# Side-chain changes in a minibinder against spore coat protein Z

The binder covers a largely helical surface of spore coat protein Z from Psychrobacillus insolitus. Hydrophobic side chains fill the middle of this surface, bordered by acidic residues, loops and a short strand.

Target sequence: MNAMKNSICEALHELKIFQDILTDYPNKYFGNLLSKIIDINTIPFSLITMSGGHMSQFDMEEDFETSYFRIESVDRTKGHVVISLLRPLDLEGNITNSRGHLFRLEKTDKIKTIDVSLISAVQPLTIELLKRNIIIEPKW

The starting design is a 75-residue minibinder with three helices, of which the first and second face the target.

Starting sequence: PSNKERVLELFRSYLEYMLKKLKEEKDISAEQLSRATKIQQRLSNKLKKFGDKEIDKLLDEIEEVLKEAEEKLNN

Structure prediction before any mutation:
Amino acid sequence: MNAMKNSICEALHELKIFQDILTDYPNKYFGNLLSKIIDINTIPFSLITMSGGHMSQFDMEEDFETSYFRIESVDRTKGHVVISLLRPLDLEGNITNSRGHLFRLEKTDKIKTIDVSLISAVQPLTIELLKRNIIIEPKW
Amino acid sequence: PSNKERVLELFRSYLEYMLKKLKEEKDISAEQLSRATKIQQRLSNKLKKFGDKEIDKLLDEIEEVLKEAEEKLNN
């Protein structure tokens, strides 16, 4: 249990570091080359629960469910992970929880705190989704 | 696979994609080149601790493409 909690926190911490490096903080006037590649500042991932399924979170205000997250912070002392919800959309702009129909992941300001003890694994999105140029767009 | 390995697979995938896109870009601006160079250096500094041969190779290939782009820009 403690070794698993350390493994999860460590993986998410490394993911956060990688995500932060991809964010071009010193020059904020224009997108950088990497923003054309991977929709800057977000690396989407899913979490696997102790029962083996993808963790879902529900947002009551906008009435949607998602298993796609952005890492916001990791508190190793309390064993908490703060994530934001990504809205999963198909080609028509409708919510989809089918990976086969996934066309876009929209950033939201919806924050959740997850107890690491509920997590068995971190599942980053596969390269196939990157090849399809899944768009991660907060807005224009 | 362990959580560490899953994260390393993600890093390899992003680096492969990044390398592909840099090779496809015909006209990198001086600003884009400066940004890409800083990102490559930061990634190299942070990721070398993993001792992953493929990550190191991909980072070296990205650096090489950026140096070639710099030479074109300066000639």

All structures and effects on binding described here come from computation, not from experiment. Each mutant is made from the best design so far and compared with it. Residues belong to the binder unless assigned to the target.

## Helix 2 and the end of helix 1

With K46→H in place, the binder is predicted to outperform the starting design. Both side chains rest against target I17 and I21 from helix 2, but histidine adds a hydrogen bond to target E14. Its ring probably suits this boundary by covering nonpolar surface while offering a donor to the carboxylate. H46 is carried forward.

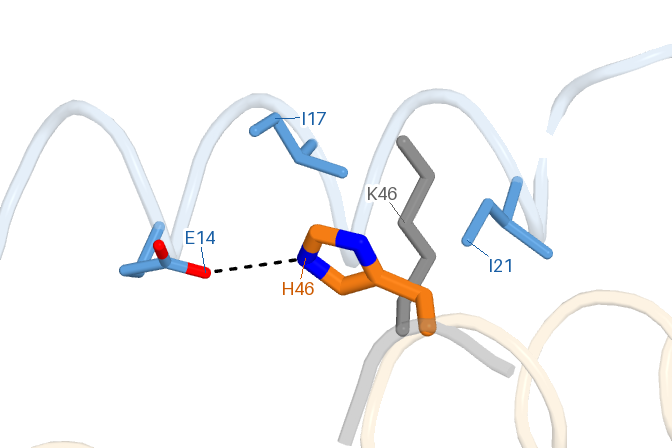
K46→H beside target E14, I17 and I21, with the old side chain in gray, the new one in orange and target residues in blue. Each close-up shows one of several predicted models, with close polar atoms joined by dashes; the text follows the consensus of the predictions, so the two can differ.

With R35→A, the binder is expected to hold the target about as firmly. In the best design so far, this helix 2 arginine lies against target Y25 and L34, whereas alanine only grazes target N27. The arginine's contacts appear to add little, and the change is not kept.

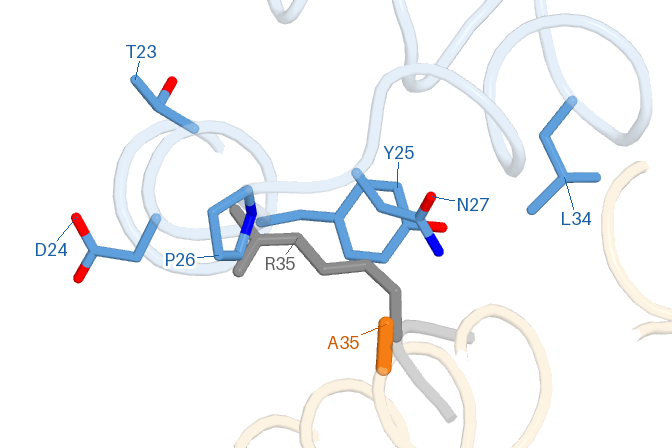
R35→A with target D24, Y25, N27 and L34 among the surrounding residues.

The prediction for K21→Y is essentially no change in binding. Near the end of helix 1, lysine just reaches target I37, while tyrosine meets target L33 and L34. However, I28 and Q32 leave target I37, and R6 loses its hydrogen bond to the backbone of target V122, which may offset the new packing. K21 stays.

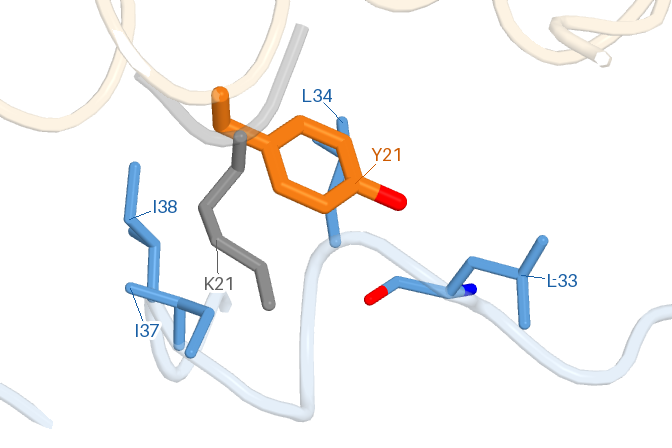
K21→Y near target L33, L34, I37 and I38.

## The target-facing side of helix 1

Together, K4→M, L10→S and Y17→I give a better predicted binder. Where K4 has no stable contact, methionine lies along target E10, A11 and E14. Serine keeps leucine's contact with target P124 but gives up target L15, I43 and T126, and isoleucine meets target L130 as tyrosine does. The added methionine packing is a plausible cause, although no change is tested alone. All three are carried forward.

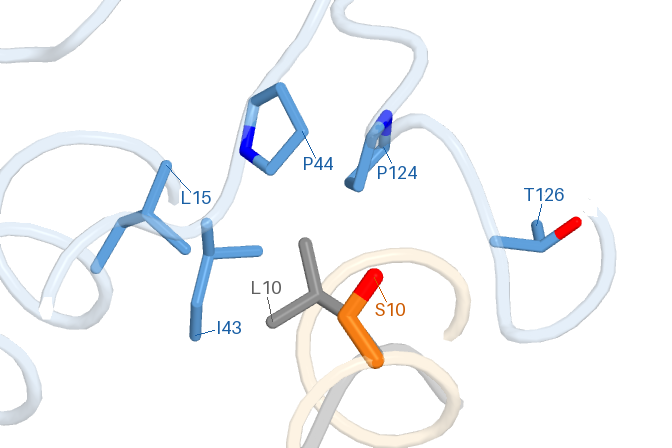
L10→S with target L15, I43, P44, P124 and T126.

As far as modelled binding goes, the combination of Y14→M, K21→E and R35→H is neutral. Y14 sits among target F18, L22, I40 and I43 and hydrogen-bonds to the backbone of target I40, while methionine touches target F18 and T126. Position 21 still meets target I37, and position 35 keeps target Y25 but loses target L34. New contacts from I17 to target I37 and from E31 to target Y29 may compensate. The mutant is set aside.

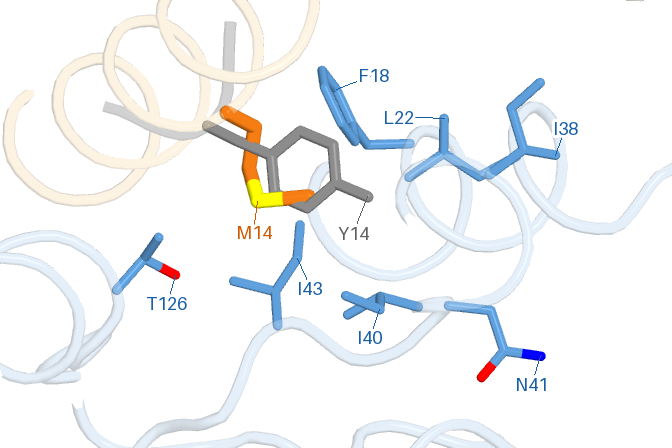
Y14→M amid target F18, L22, I40, I43 and T126.

Under P1→D, predicted binding is largely unaffected. The N-terminal proline has no lasting partner, whereas aspartate hydrogen-bonds to target S7; elsewhere, S13 loses target I127. A bond at a chain end may gain little over the same groups bonding to water. P1 is retained.

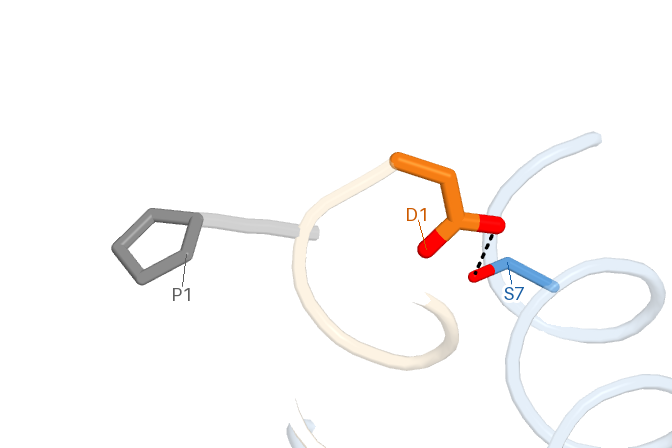
P1→D beside target S7, with the old binder laid onto the new pose.

## The rim and the aromatic center

With R35→A in place, now alongside the helix 1 changes, the binder again matches the best design so far in the prediction. Contacts with target Y25 and L34 give way to a glancing approach to target N27. Q32 also loses target L34 and K38 loses target Y25, suggesting that this rim contributes little. R35 stays.

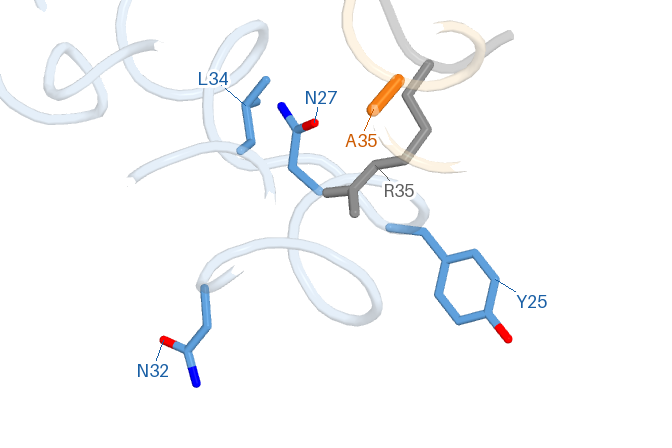
R35→A with target Y25, N27, N32 and L34.

With F11→L, Y14→H and I17→V, the modelled binder holds the target about as firmly. F11 spans target E14, L15, F18 and I43, but leucine reaches only target F18. Histidine lacks tyrosine's backbone hydrogen bond yet touches target F18, I43 and L130, and position 17 moves from target L130 to target I40. Binder L15 also joins in against target F18, so helix 1 seems able to redistribute its packing. None of these changes is kept.

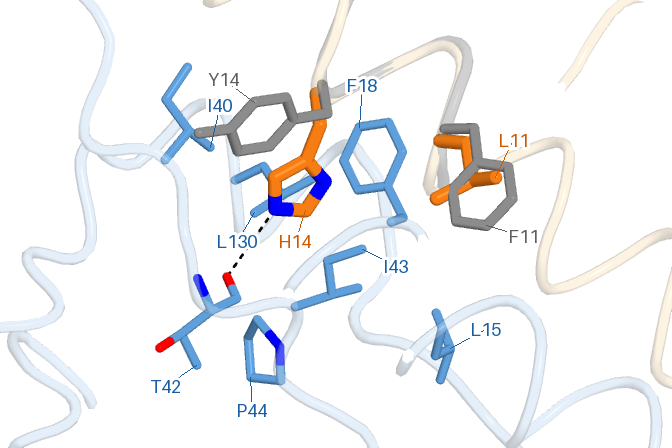
Y14→H and F11→L with target L15, F18, I40, I43 and L130.

The computed result for D60→E is no appreciable change. Neither acidic side chain engages the target from helix 3, and the accompanying loss of Q32's contact with target L34 has no evident cost. D60 remains.

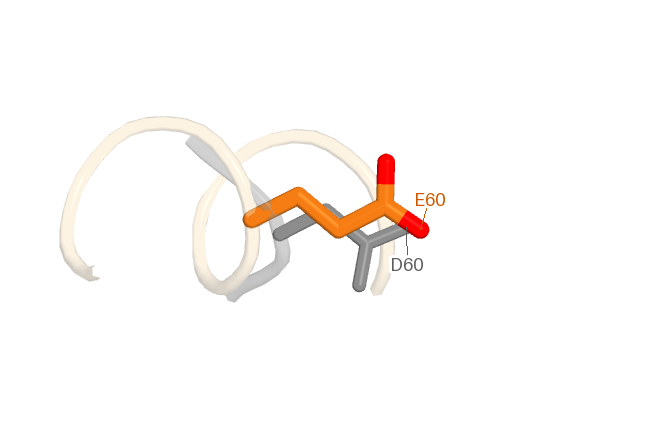
D60→E, with no target residue close enough to be drawn.

S34→A is likewise predicted to be a neutral change. This helix 2 serine only brushes target Y25, so alanine has little to lose by making no stable contact. E25 and Q32 also slip away from target I37 and L34, respectively. S34 is retained.

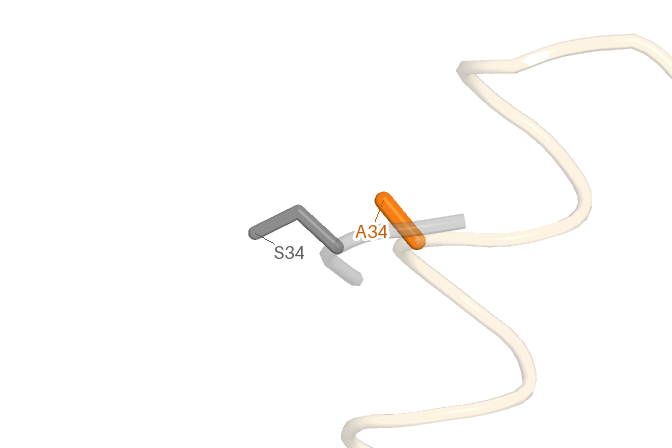
S34→A, with no target residue within drawing range.

For predicted binding, F11→V, E25→Q and R35→K are jointly neutral. Of phenylalanine's partners, valine keeps only target F18. Loop position 25 releases target I37, and lysine keeps target Y25 but not target L34. Y14 and L47 also lose target L22 and F18, respectively. The contacts do not explain why these losses are tolerated, and the mutant is not adopted.

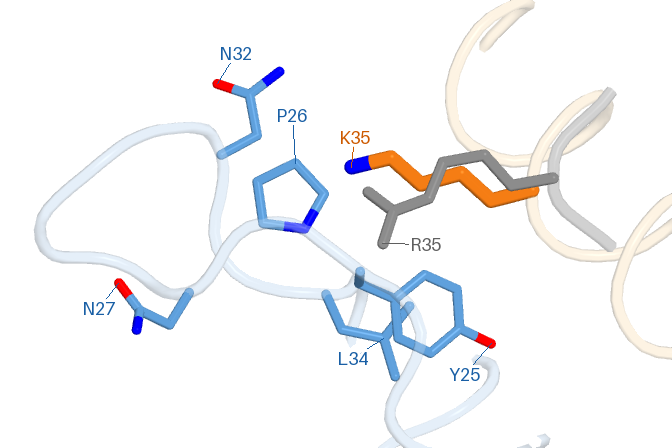
R35→K near target Y25, P26, N27, N32 and L34.

## The target's strand and hydrophobic helix face

Under N3→D, R6→F and S13→G, predicted binding is worse. N3 hydrogen-bonds to target S7 and the backbone of target V122, and aspartate keeps only the backbone bond. Phenylalanine takes arginine's place against target P124, while glycine nearly loses serine's contact with target I127. The missing bond, or glycine's tendency to destabilize helices, may outweigh a new salt bridge from R35 to target D24. The changes are dropped.

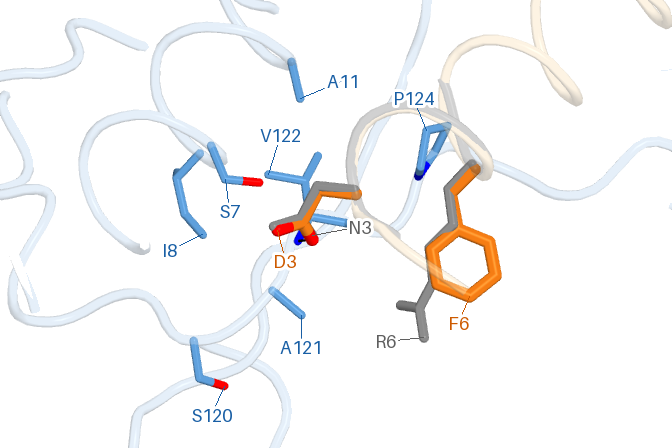
N3→D and R6→F with target S7, A11, V122 and P124.

With M4→L, S34→L and L47→G in place, the binder is predicted to fall far below the best design so far. Position 4 keeps target E14 but loses target E10 and A11, binder L34 finds no stable partner, and glycine removes L47's contact with target F18. The pose shifts, and F11 loses target E14 and L15. Glycine may both leave a cavity and loosen helix 2, though its share of the loss is unknown. The mutant is discarded.

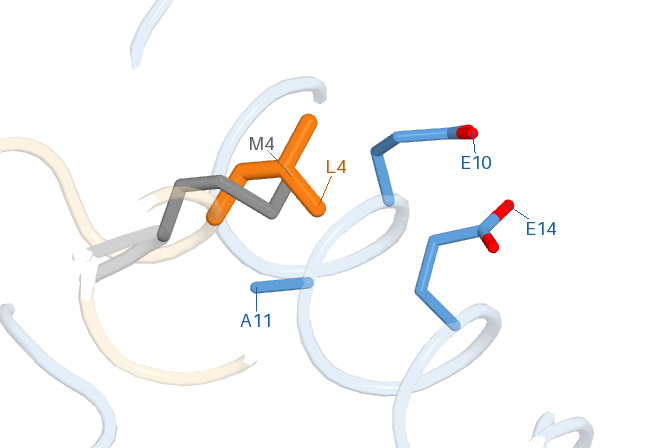
M4→L beside target E10, A11 and E14.

With F11→Y, E16→L, K21→I and L22→K, the binder is expected to hold the target far less firmly. Beforehand, F11 occupies the hydrophobic center, K21 and L22 touch target I37, and E16 has no regular partner. The mutant cannot be placed reliably, so its contacts are unknown. Burying a hydroxyl at position 11 or putting a charge at position 22 could be costly, since both groups prefer water to nonpolar neighbors. None of the changes is kept.

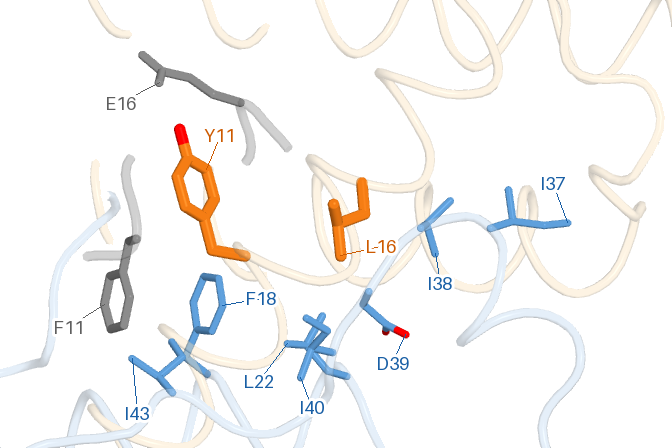
F11→Y and E16→L laid onto the earlier design's pose, with target F18, L22, I37 and I43.

The prediction for S13→F, L43→E and K49→L is a large loss of binding. In the best design so far, S13 touches target I127, L43 covers target F18 and I21, and K49 forms a salt bridge with target E14. No dependable bound arrangement emerges for the mutant. A carboxylate facing hydrophobic residues and the removal of a charge pair are plausible causes, as is crowding at position 13. This mutant is also dropped.

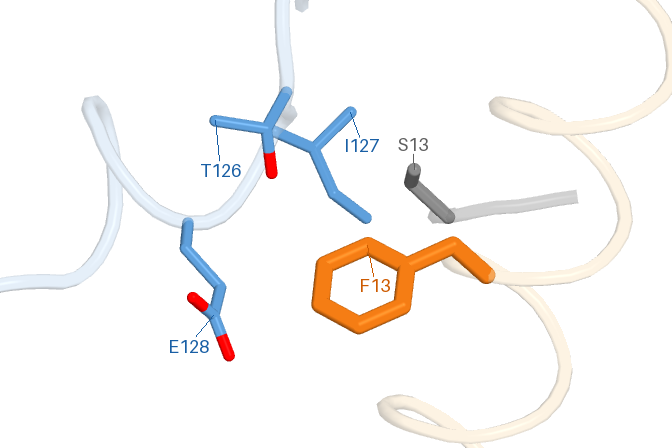
S13→F with target T126, I127 and E128.

Combining K38→R, I39→V, L43→I and K57→R yields a better predicted binder. Position 38 moves from target Y25 to target P26, and V39 settles against target I38 in place of several marginal contacts. Binder I43 preserves the packing with target F18 and I21, while position 57 in helix 3 stays off the interface. M18 also gains target I37. A closer fit to the target's hydrophobic loop may be responsible, but no single change can be credited. All four are carried forward.

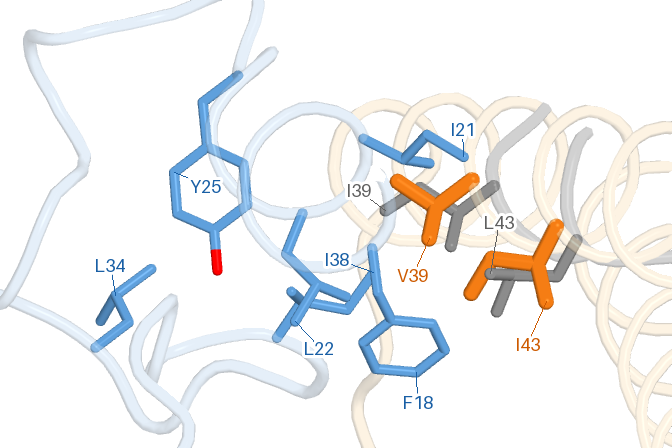
L43→I and I39→V with target F18, I21, L22, Y25, L34 and I38.

As far as computed binding goes, the set N3→S, R6→Y, R38→K and I43→V is detrimental. Serine keeps the hydrogen bond to the backbone of target V122 but loses that to target S7. Tyrosine meets target Q123, giving up R6's own bond to that backbone and its contact with target P124. Lysine loses target P26, while valine still touches target F18 and I21. Weaker polar anchoring of helix 1 is one possible cause. The changes are not kept.

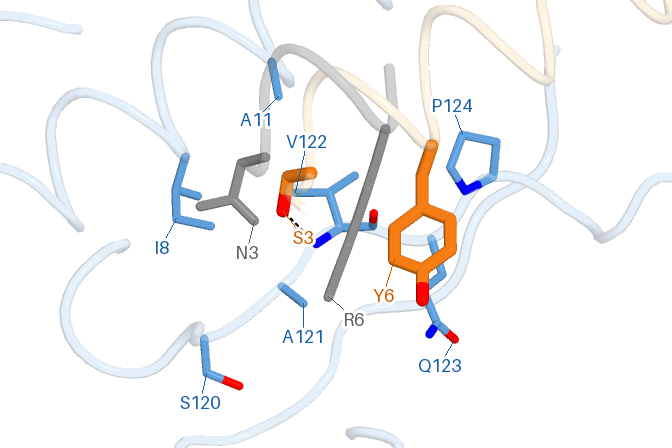
N3→S and R6→Y with target I8, A11, V122, Q123 and P124.

## The interface as a whole

The best design overall carries K4→M, L10→S, Y17→I, K38→R, I39→V, L43→I, K46→H and K57→R. It is predicted to bind far better than the starting design, and its interface is modelled with confidence.

Final sequence: PSNMERVLESFRSYLEIMLKKLKEEKDISAEQLSRATRVQQRISNHLKKFGDKEIDRLLDEIEEVLKEAEEKLNN

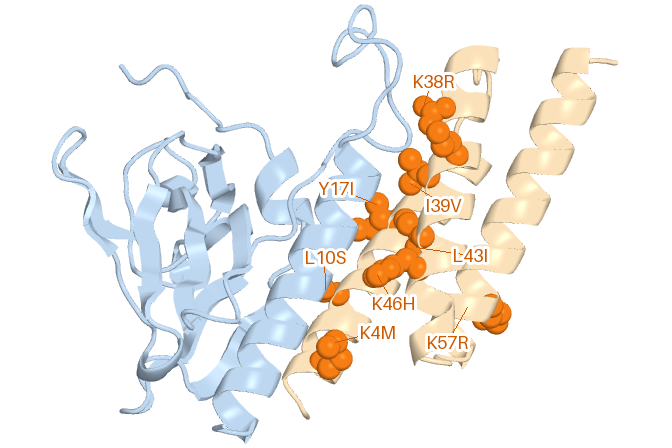
The final complex, with the target in pale blue, the binder in pale orange and side chains that differ from the start as orange spheres.

The predictions favor hydrophobic cover over target F18 and its neighbors, supplied by F11 and Y14 in helix 1 and by I43 and L47 in helix 2. Exact size seems negotiable in helix 1, where leucine or valine at 11 and methionine or histidine at 14 occur in neutral mutants. Leucine or isoleucine suits position 43. M4 and V7 extend the nonpolar packing toward target A11, while M18, L22 and V39 cover the loop at target I37 and I38.

Around this center, the predictions favor matched polar groups. Histidine at 46, the only change shown to help on its own, hydrogen-bonds to target E14. K49 and R42 form salt bridges with target E14 and D24, respectively. N3 and R6 bond to the backbone of target V122, and N3 also bonds to target S7. Positions 1, 35 and 60 appear tolerant of the replacements tried.

The features to avoid are less certain, because each appears only alongside other changes. The predictions disfavor designs with glycine at helical positions 13 or 47, a charge at hydrophobic positions 22 or 43, tyrosine at 11, or a nonpolar replacement for K49, as well as those that replace N3 while putting an aromatic ring at position 6.